# Designing a nanobody against a Telluria group DNA-binding protein

Target, a DNA-binding protein from the Telluria group: MNANTDSNTITTLAKLVDCFDEEGFAKLAGVKLSTLDAWRKRGKGPEYVLLGCNYLYPIAGVQRHLSGLVRARSSSGPKRVLL

Starting nanobody binder, numbered sequentially along its chain: QVQLVESGGGLVQAGGSLRLSCAVSGRTFNIAAMGWFRQAPGKEREFVAGINVRNGSTYVADSAKGRFTISRDNAKNSVYLQMDSLKPEDTALYYCAAIERISYSGSSYEDLFDYWGQGTQVTVSS

Backbone model:
């Protein structure tokens, strides 16, 4: 495990592989790290990779998760999202 | 099915320069990122520099910032590490490594890298 005192290395490696690190995703989602921990324990939120002590969130996985949350904007769709 | 072959290592005096090359062959169209690691005697292997193949962004470890530059040759899927202002502390075995896809398994960041070269020795004399 890389030392946790080198947070720039963790963030750098996440960007290298098109992932958010945990702090970056927490900022995007507007939640605390403890909230992300709760989501992971309940199977909520986007997919993630655990590498040692570090959670990485692939950007593609975040995009897929967000796509599942998009409300349909169709004014007449028969599969209209219930409001 | 991806092979990495490093070259360009050698002996150089402090303050000198070397350029390492990493030739990439095989099925290379799925390579997402490439990088250089190094391991000095008695030390853990450490990240030196990386390049995101998708967007071309480069990243250099703090210990090498301003002295080392990573680049990629578009024509040959080759990656280079230009090392300037070398110090005795840069003496190490240098490895090229590549990422094809993210894995769920592993206990260290090295596990993100699917392919590794055999290494090329860089020795910097004082």
């Amino acid at each position: 495990m890389n030392a946790n005192t080198d947070s720039n290395t963790i963030t750098t490696l996440a960007k290298l592989v098109d992932c958010f690190d945990e702090e970056g995703f927490a900022k995007l989602a507007g939640v605390k790290l403890s909230t992300l921990d709760a989501w992971r324990k309940r199977g909520k939120g986007p997919e993630y990779v655990l590498l040692g002590c570090n959670y990485l969130y692939p950007i593609a996985g975040v995009q897929r998760h967000l796509s599942g949350l998009v409300r349909a904007r169709s004014s007449s769709g028969p599969k209209r999202v219930l409001l | 099915q991806v092979q990495l072959v490093e070259s360009g290592g050698g002996l150089v005096q402090a303050g000198g320069s070397l350029r390492l090359s990493c030739a990439v062959s095989g099925r290379t169209f799925n390579i997402a990122a490439m990088g250089w690691f190094r391991q000095a005697p008695g030390k853990e292997r450490e990240f030196v520099a990386g390049i995101n193949v998708r967007n071309g962004s480069t990243y250099v470890a703090d210990s090498a910032k301003g002295r080392f530059t990573i680049s990629r040759d578009n024509a040959k899927n080759s990656v280079y590490l230009q090392m300037d202002s070398l110090k005795p502390e840069d003496t190490a075995l240098y490895y090229c490594a590549a990422i094809e896809r993210i894995s769920y398994s592993g206990s260290s960041y090295e596990d993100l890298f699917d392919y590794w070269g055999q290494g090329t020795q860089v020795t910097v004399s004082s």

All structures and binding effects here are computed predictions, with no experimental measurements behind them.

## The CDR loops and the target's hydrophobic surface

Q: Up, down or flat: how does p.Gly106Leu in the binder affect binding?

A: Flat, by prediction. Gly106 in CDR3 only grazes target Leu50, Leu51 and Gly52. Leucine makes a backbone hydrogen bond with target Leu50 and rests against Leu51, but binder Leu112 loses its contact there, perhaps offsetting the gain. The starting design stays.

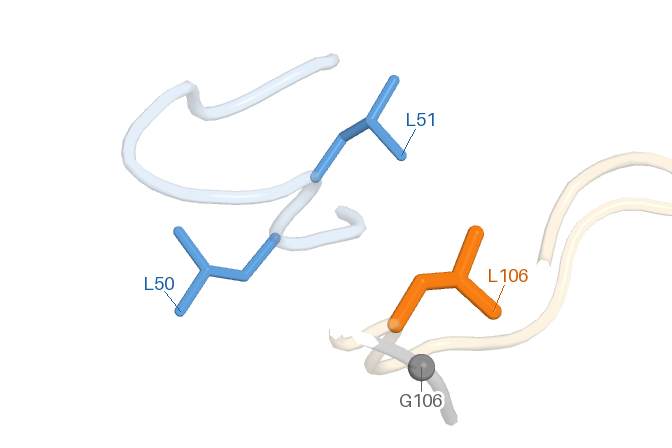
The p.Gly106Leu change beside target Leu50 and Leu51, with the old residue gray, the new one orange and the target's residues blue. Dashes in these pictures mark polar contacts in a single prediction; the text follows the consensus of the predictions, so the two can differ.

Q: Does p.Asn52Leu/p.Ile102Tyr make the binder less effective?

A: Yes, predicted binding weakens, and the pair is dropped. Asn52 in CDR2 hydrogen-bonds to target Asp18 and the Lys15 backbone, which leucine's side chain cannot do. Ile102 in CDR3 sits against target Val17, Val49 and Pro58, where tyrosine may be too bulky. The variant has no reliable bound structure, and either change could be responsible.

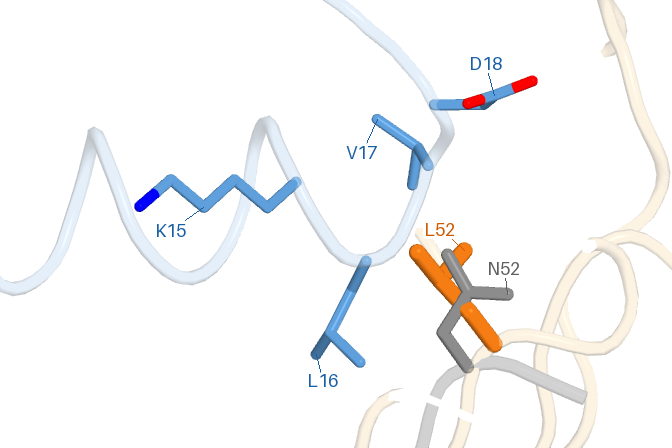
The p.Asn52Leu change near target Lys15, Leu16, Val17 and Asp18.

Q: What would you expect from p.Ile102Leu/p.Tyr109Val?

A: Expect roughly unchanged binding, so the pair is not kept. In CDR3, Leu102 retains target Val17 and Val49 but loses Pro58, while Val109 retains target Leu13 but loses Ile10 and Leu51. The binder shifts, and its Ser105 gains a hydrogen bond to the target's Leu50 backbone, which may compensate.

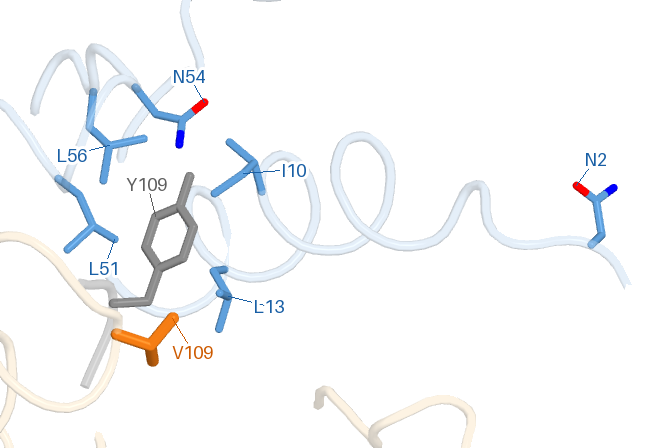
The p.Tyr109Val change near target Ile10, Leu13 and Leu51.

Q: How does p.Ala33Tyr/p.Ile102Phe change affinity?

A: It lowers predicted affinity, and neither change stays. Ala33 in CDR1 touches target Leu16, and binder Ile102 lies against target Val17, Val49 and Pro58. Aromatic rings could crowd either site, though the variant cannot be placed reliably enough to tell.

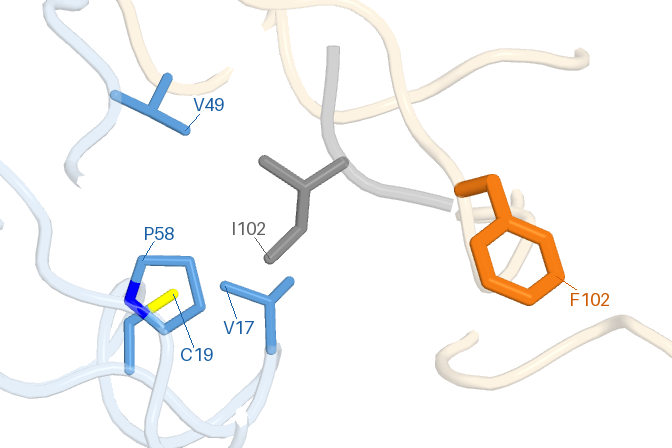
The p.Ile102Phe change, overlaid on the earlier pose, with target Val17, Cys19, Val49 and Pro58.

Q: Does binding go up, go down or stay flat with p.Asn52Tyr?

A: Down, in the prediction, so binder Asn52 stays. No convincing complex emerges. A large ring probably cannot reproduce the small amide's hydrogen bonds to target Asp18 and the Lys15 backbone.

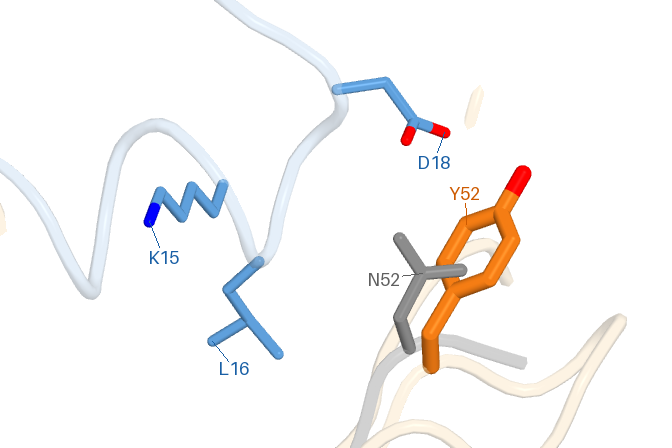
The p.Asn52Tyr change, overlaid on the earlier pose, with target Lys15, Leu16 and Asp18.

Q: Is the binder less effective with p.Ser108Ile/p.Leu112Val?

A: Yes, it is predicted to be, and the pair is set aside. In CDR3, Ser108 only brushes target Met1 and Leu51, whereas binder Leu112 presses against that leucine. Valine may be too short to reach it, but the new contacts are uncertain.

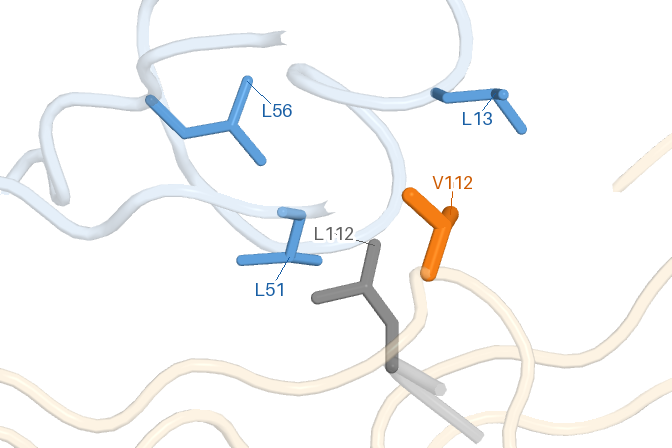
The p.Leu112Val change near target Leu13, Leu51 and Leu56.

Q: What should happen with p.Gly50Glu/p.Ser108Asn?

A: Expect weaker binding; both changes are discarded. Binder Gly50, in CDR2, lies just within reach of target Leu16, and binder Ser108 is peripheral. Glutamate may force bulk and charge against a hydrophobic surface, although there is no dependable structure to confirm this.

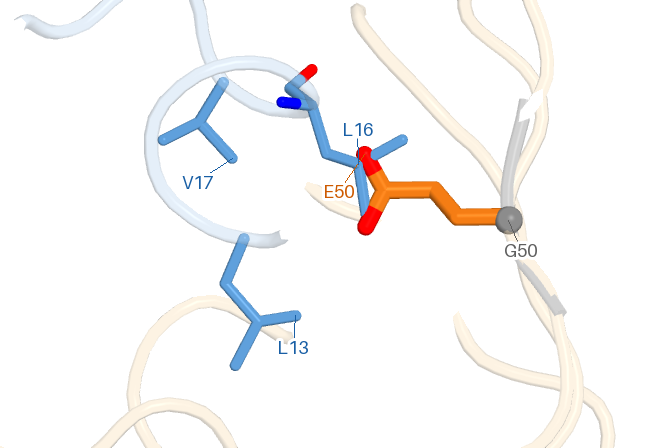
The p.Gly50Glu change, overlaid on the earlier pose, with target Leu13, Leu16 and Val17.

Q: What does p.Tyr59Leu do to affinity?

A: Computed affinity falls, so tyrosine stays. Tyr59 in CDR2 spreads across the target's helical Thr12, Lys15 and Leu16. The variant's placement is unresolved, but leucine plausibly covers less of this helix than the broad ring does.

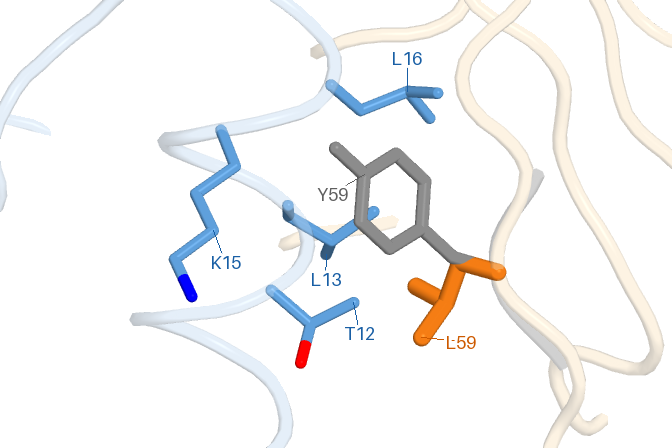
The p.Tyr59Leu change near target Thr12, Leu13, Lys15 and Leu16.

Q: Up, down or flat for p.Tyr109Met/p.Phe113Tyr?

A: Down, as modelled, leaving the starting sequence as the best design so far. In CDR3, Tyr109 contacts target Ile10, Leu13 and Leu51, and binder Phe113 skims target Leu16. Methionine's flexibility or the new hydroxyl near a nonpolar surface could be costly, but no trustworthy complex is available to judge from.

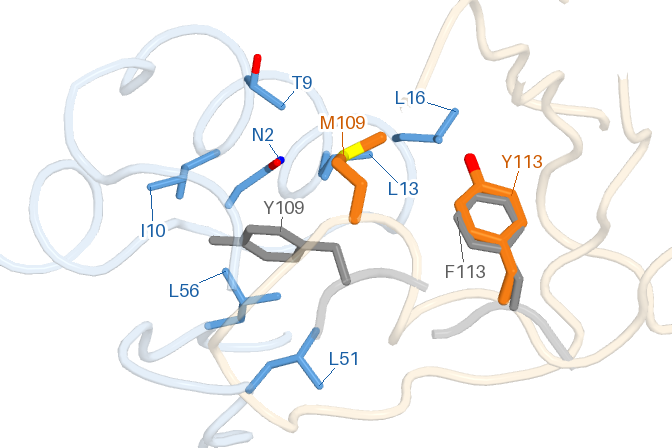
The p.Tyr109Met/p.Phe113Tyr changes, overlaid on the earlier pose, with target Ile10, Leu13, Leu16 and Leu51.

## Around target Val17 and Asp18

Q: Does p.Ile99Val make the binder less effective?

A: No, it is predicted to be more effective and becomes the best design so far. This CDR3 residue touches target Val17 before and after losing a carbon. Framework Phe47 gains contact with target Thr12, while binder Asn52 loses its bond to the target's Lys15 backbone. These contacts do not clearly explain the gain.

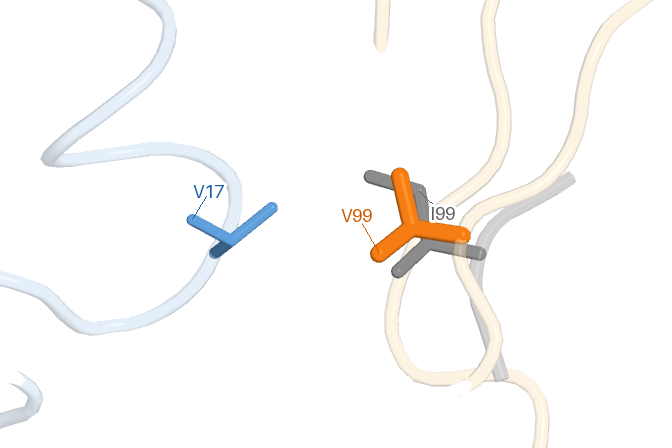
The p.Ile99Val change beside target Val17.

Q: What would you expect on adding p.Asn52His/p.Ser105Phe?

A: Expect weaker binding, so neither is kept. In the best design so far, Asn52 hydrogen-bonds to target Asp18 and the Leu16 backbone. Histidine touches both residues and keeps the Asp18 bond, but loses the backbone bond. That loss may matter, as position 105 in CDR3 hardly meets the target either way, though this round does not separate the changes.

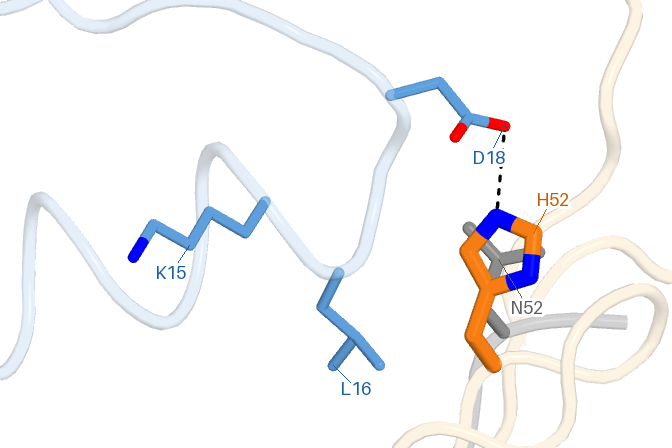
The p.Asn52His change near target Lys15, Leu16 and Asp18.

Q: How does p.Asn52Arg change affinity?

A: It sharply lowers predicted affinity and is rejected. A positive charge might seem to suit target Asp18, yet no credible bound arrangement appears. Arginine is probably too long to replace asparagine's close bonds to that residue and the target's Leu16 backbone.

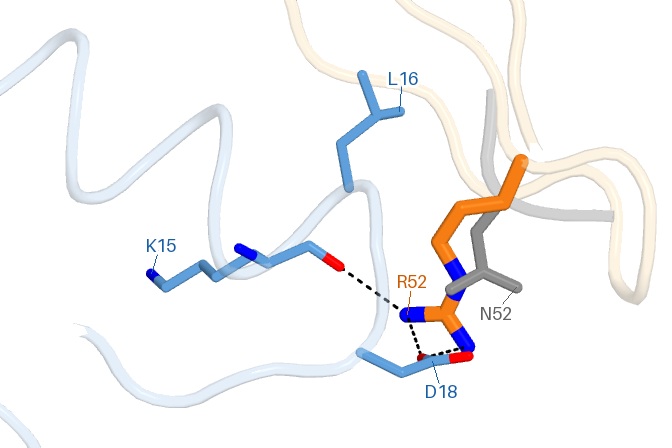
The p.Asn52Arg change near target Lys15, Leu16 and Asp18.

Q: Up, down or flat: where does p.Asn52Leu/p.Tyr109Ile take binding?

A: Far down, by prediction, and the pair is dropped. Leucine removes the binder's amide that bonds to target Leu16 and Asp18, while isoleucine replaces a ring now lying against target Thr9, Ile10 and Leu13. The new contacts are uncertain. Earlier rounds cast suspicion on position 52 without clearing position 109.

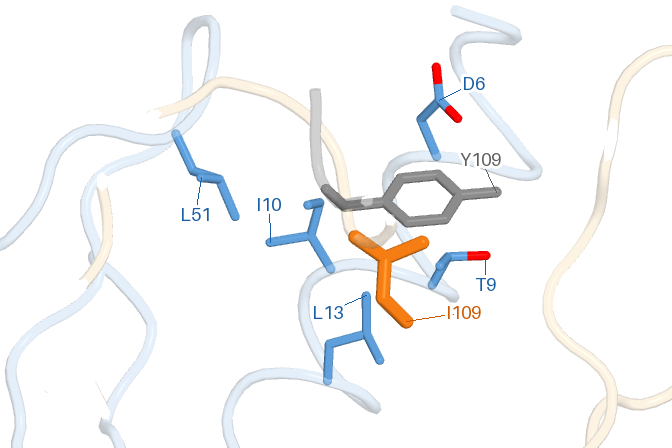
The p.Tyr109Ile change, overlaid on the earlier pose, with target Thr9, Ile10 and Leu13.

## CDR3 and the target strand around Leu50

Q: Does p.Ile102Leu/p.Tyr104Pro leave the binder less effective?

A: No, predicted binding improves, and both changes join Val99 in the best design so far. Binder Leu102 reaches target Pro58 as well as Val17 and Val49, which isoleucine touches in the preceding design. Binder Tyr104 only skirts the target strand, whereas Pro104 forms a backbone hydrogen bond with target Leu50. Binder Phe113 also gains contact with target Leu16.

Proline has no backbone NH, so it must accept this bond through its carbonyl. Its ring may hold the loop in a suitable shape, but the credit belongs to the pair.

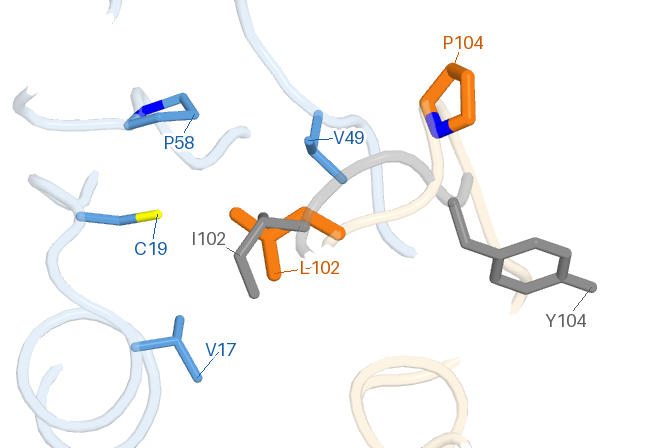
The p.Ile102Leu/p.Tyr104Pro changes near target Val17, Cys19, Val49 and Pro58.

Q: What should happen with p.Ser107Asp/p.Phe113Trp?

A: Expect weaker binding; the pair is not carried forward. Binder position 107 goes from grazing target Gly52 to bonding with Leu50, backbone to backbone. However, binder Trp113 keeps only target Leu16, where phenylalanine also touches Leu13. The binder shifts, its Phe47 leaving target Thr12 and Leu13 and its Leu102 leaving target Val17. The lost packing may outweigh the new contacts.

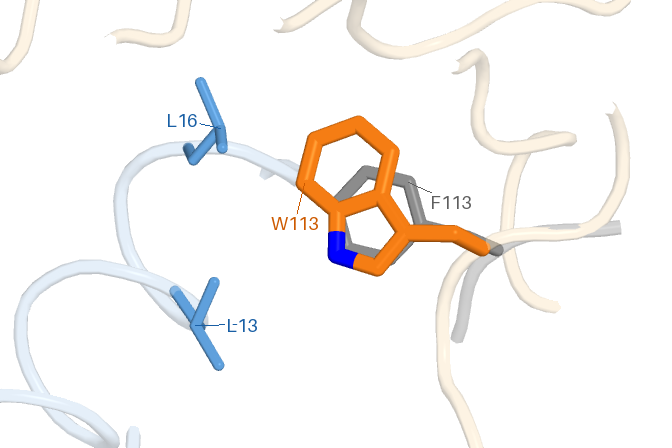
The p.Phe113Trp change beside target Leu13 and Leu16.

Q: What does p.Gly106His/p.Tyr109Val do to affinity?

A: It raises predicted affinity, and both changes enter the best design so far. Binder His106 keeps the backbone bonds that glycine by now makes with target Leu50 and Gly52. Binder Val109 holds target Leu13 but releases Thr9.

As the binder repositions, its Phe47 and Asn52 settle against target Leu16, and Asn52 regains its bond to the target's Lys15 backbone. In exchange, Phe47 leaves target Thr12, and binder Tyr59 leaves target Lys15 and Leu16. The benefit may come from this overall fit and cannot be assigned to either change.

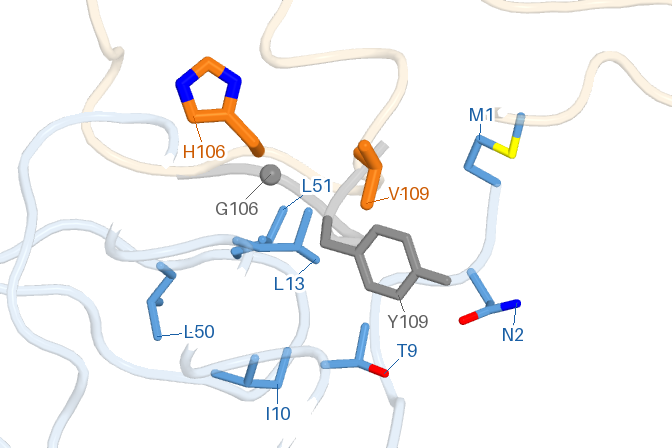
The p.Gly106His/p.Tyr109Val changes near target Thr9, Leu13, Leu50 and Leu51.

Q: Up, down or flat for p.Pro104Gly/p.His106Ala?

A: Far down, as computed, so proline and histidine stay. The contacts do not explain it: the backbone bonds to target Leu50 and Gly52 survive, binder Ala106 adds contact with target Leu51, and binder Ser105 with target Leu50. One possibility is that glycine loosens the loop, making its bound shape costlier to adopt.

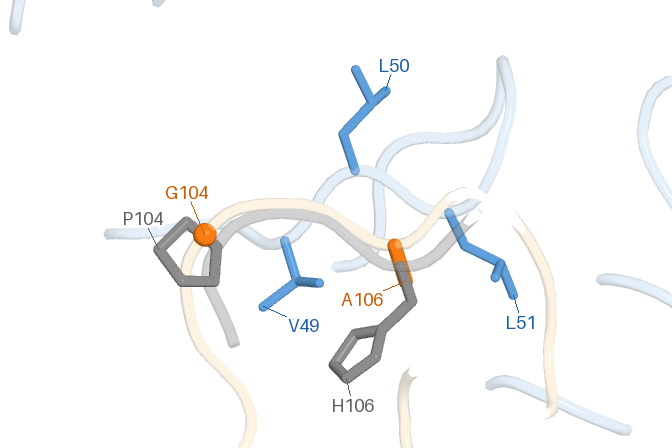
The p.Pro104Gly/p.His106Ala changes beside target Val49, Leu50 and Leu51.

Q: Does p.Ser108Thr make the binder less effective?

A: No, it is predicted to be about equally effective, and serine stays. Either residue only brushes target Leu51, so the extra methyl group appears to have little to act on.

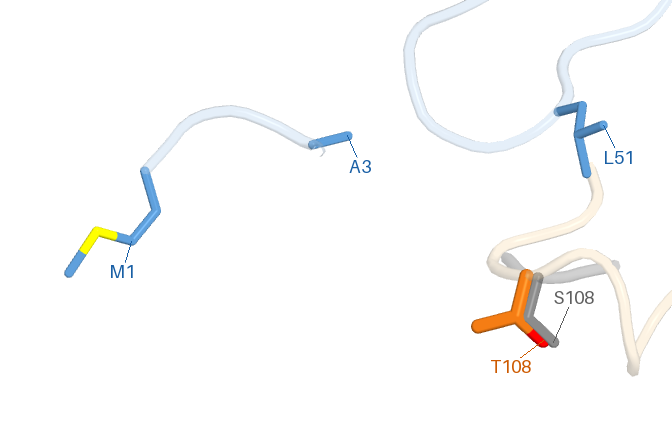
The p.Ser108Thr change near target Met1, Ala3 and Leu51.

## The whole interface

The best design overall: QVQLVESGGGLVQAGGSLRLSCAVSGRTFNIAAMGWFRQAPGKEREFVAGINVRNGSTYVADSAKGRFTISRDNAKNSVYLQMDSLKPEDTALYYCAAVERLSPSHSSVEDLFDYWGQGTQVTVSS

It carries p.Ile99Val/p.Ile102Leu/p.Tyr104Pro/p.Gly106His/p.Tyr109Val. Its predicted binding is far better than the starting design's, with moderate confidence in the modelled interface.

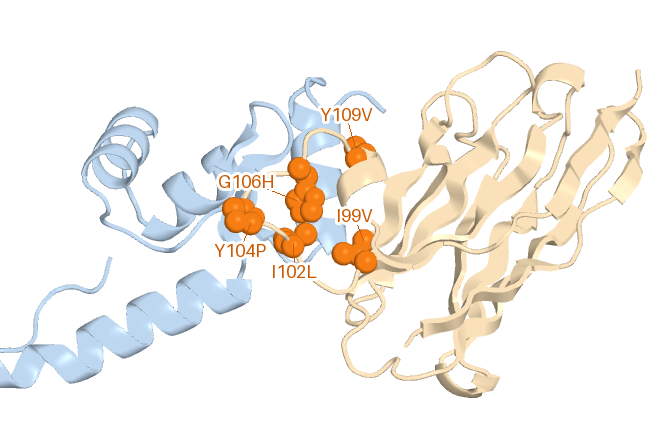
The final complex, with the target pale blue, the binder pale orange and side chains that differ from the start as orange spheres.

The predictions favor a binder that covers the target's hydrophobic helix and strand with mostly modest nonpolar side chains. Binder Ala33 meets target Leu16, Val99 meets target Val17, Leu102 bridges target Val17 and Val49, Val109 meets target Leu13, and Leu112 meets target Leu51. The binder's Phe47 and Tyr59 add aromatic cover along the helix.

They also favor two polar anchors. At target Asp18, binder Arg54 supplies a salt bridge, though no round tests it, and Asn52 supplies a compact amide that also bonds to the neighboring backbone. At target Leu50 and Gly52, CDR3 binds through its own backbone, faring best with Pro104 and His106, each introduced alongside another change.

The predictions argue most consistently against replacing binder Asn52. They also disfavor leucine at binder position 59 and, strongly, glycine at 104 together with alanine at 106. Paired changes give more tentative warnings against aromatic rings at 33 and 102, glutamate at 50, a shorter side chain at 112 and a larger one at 113.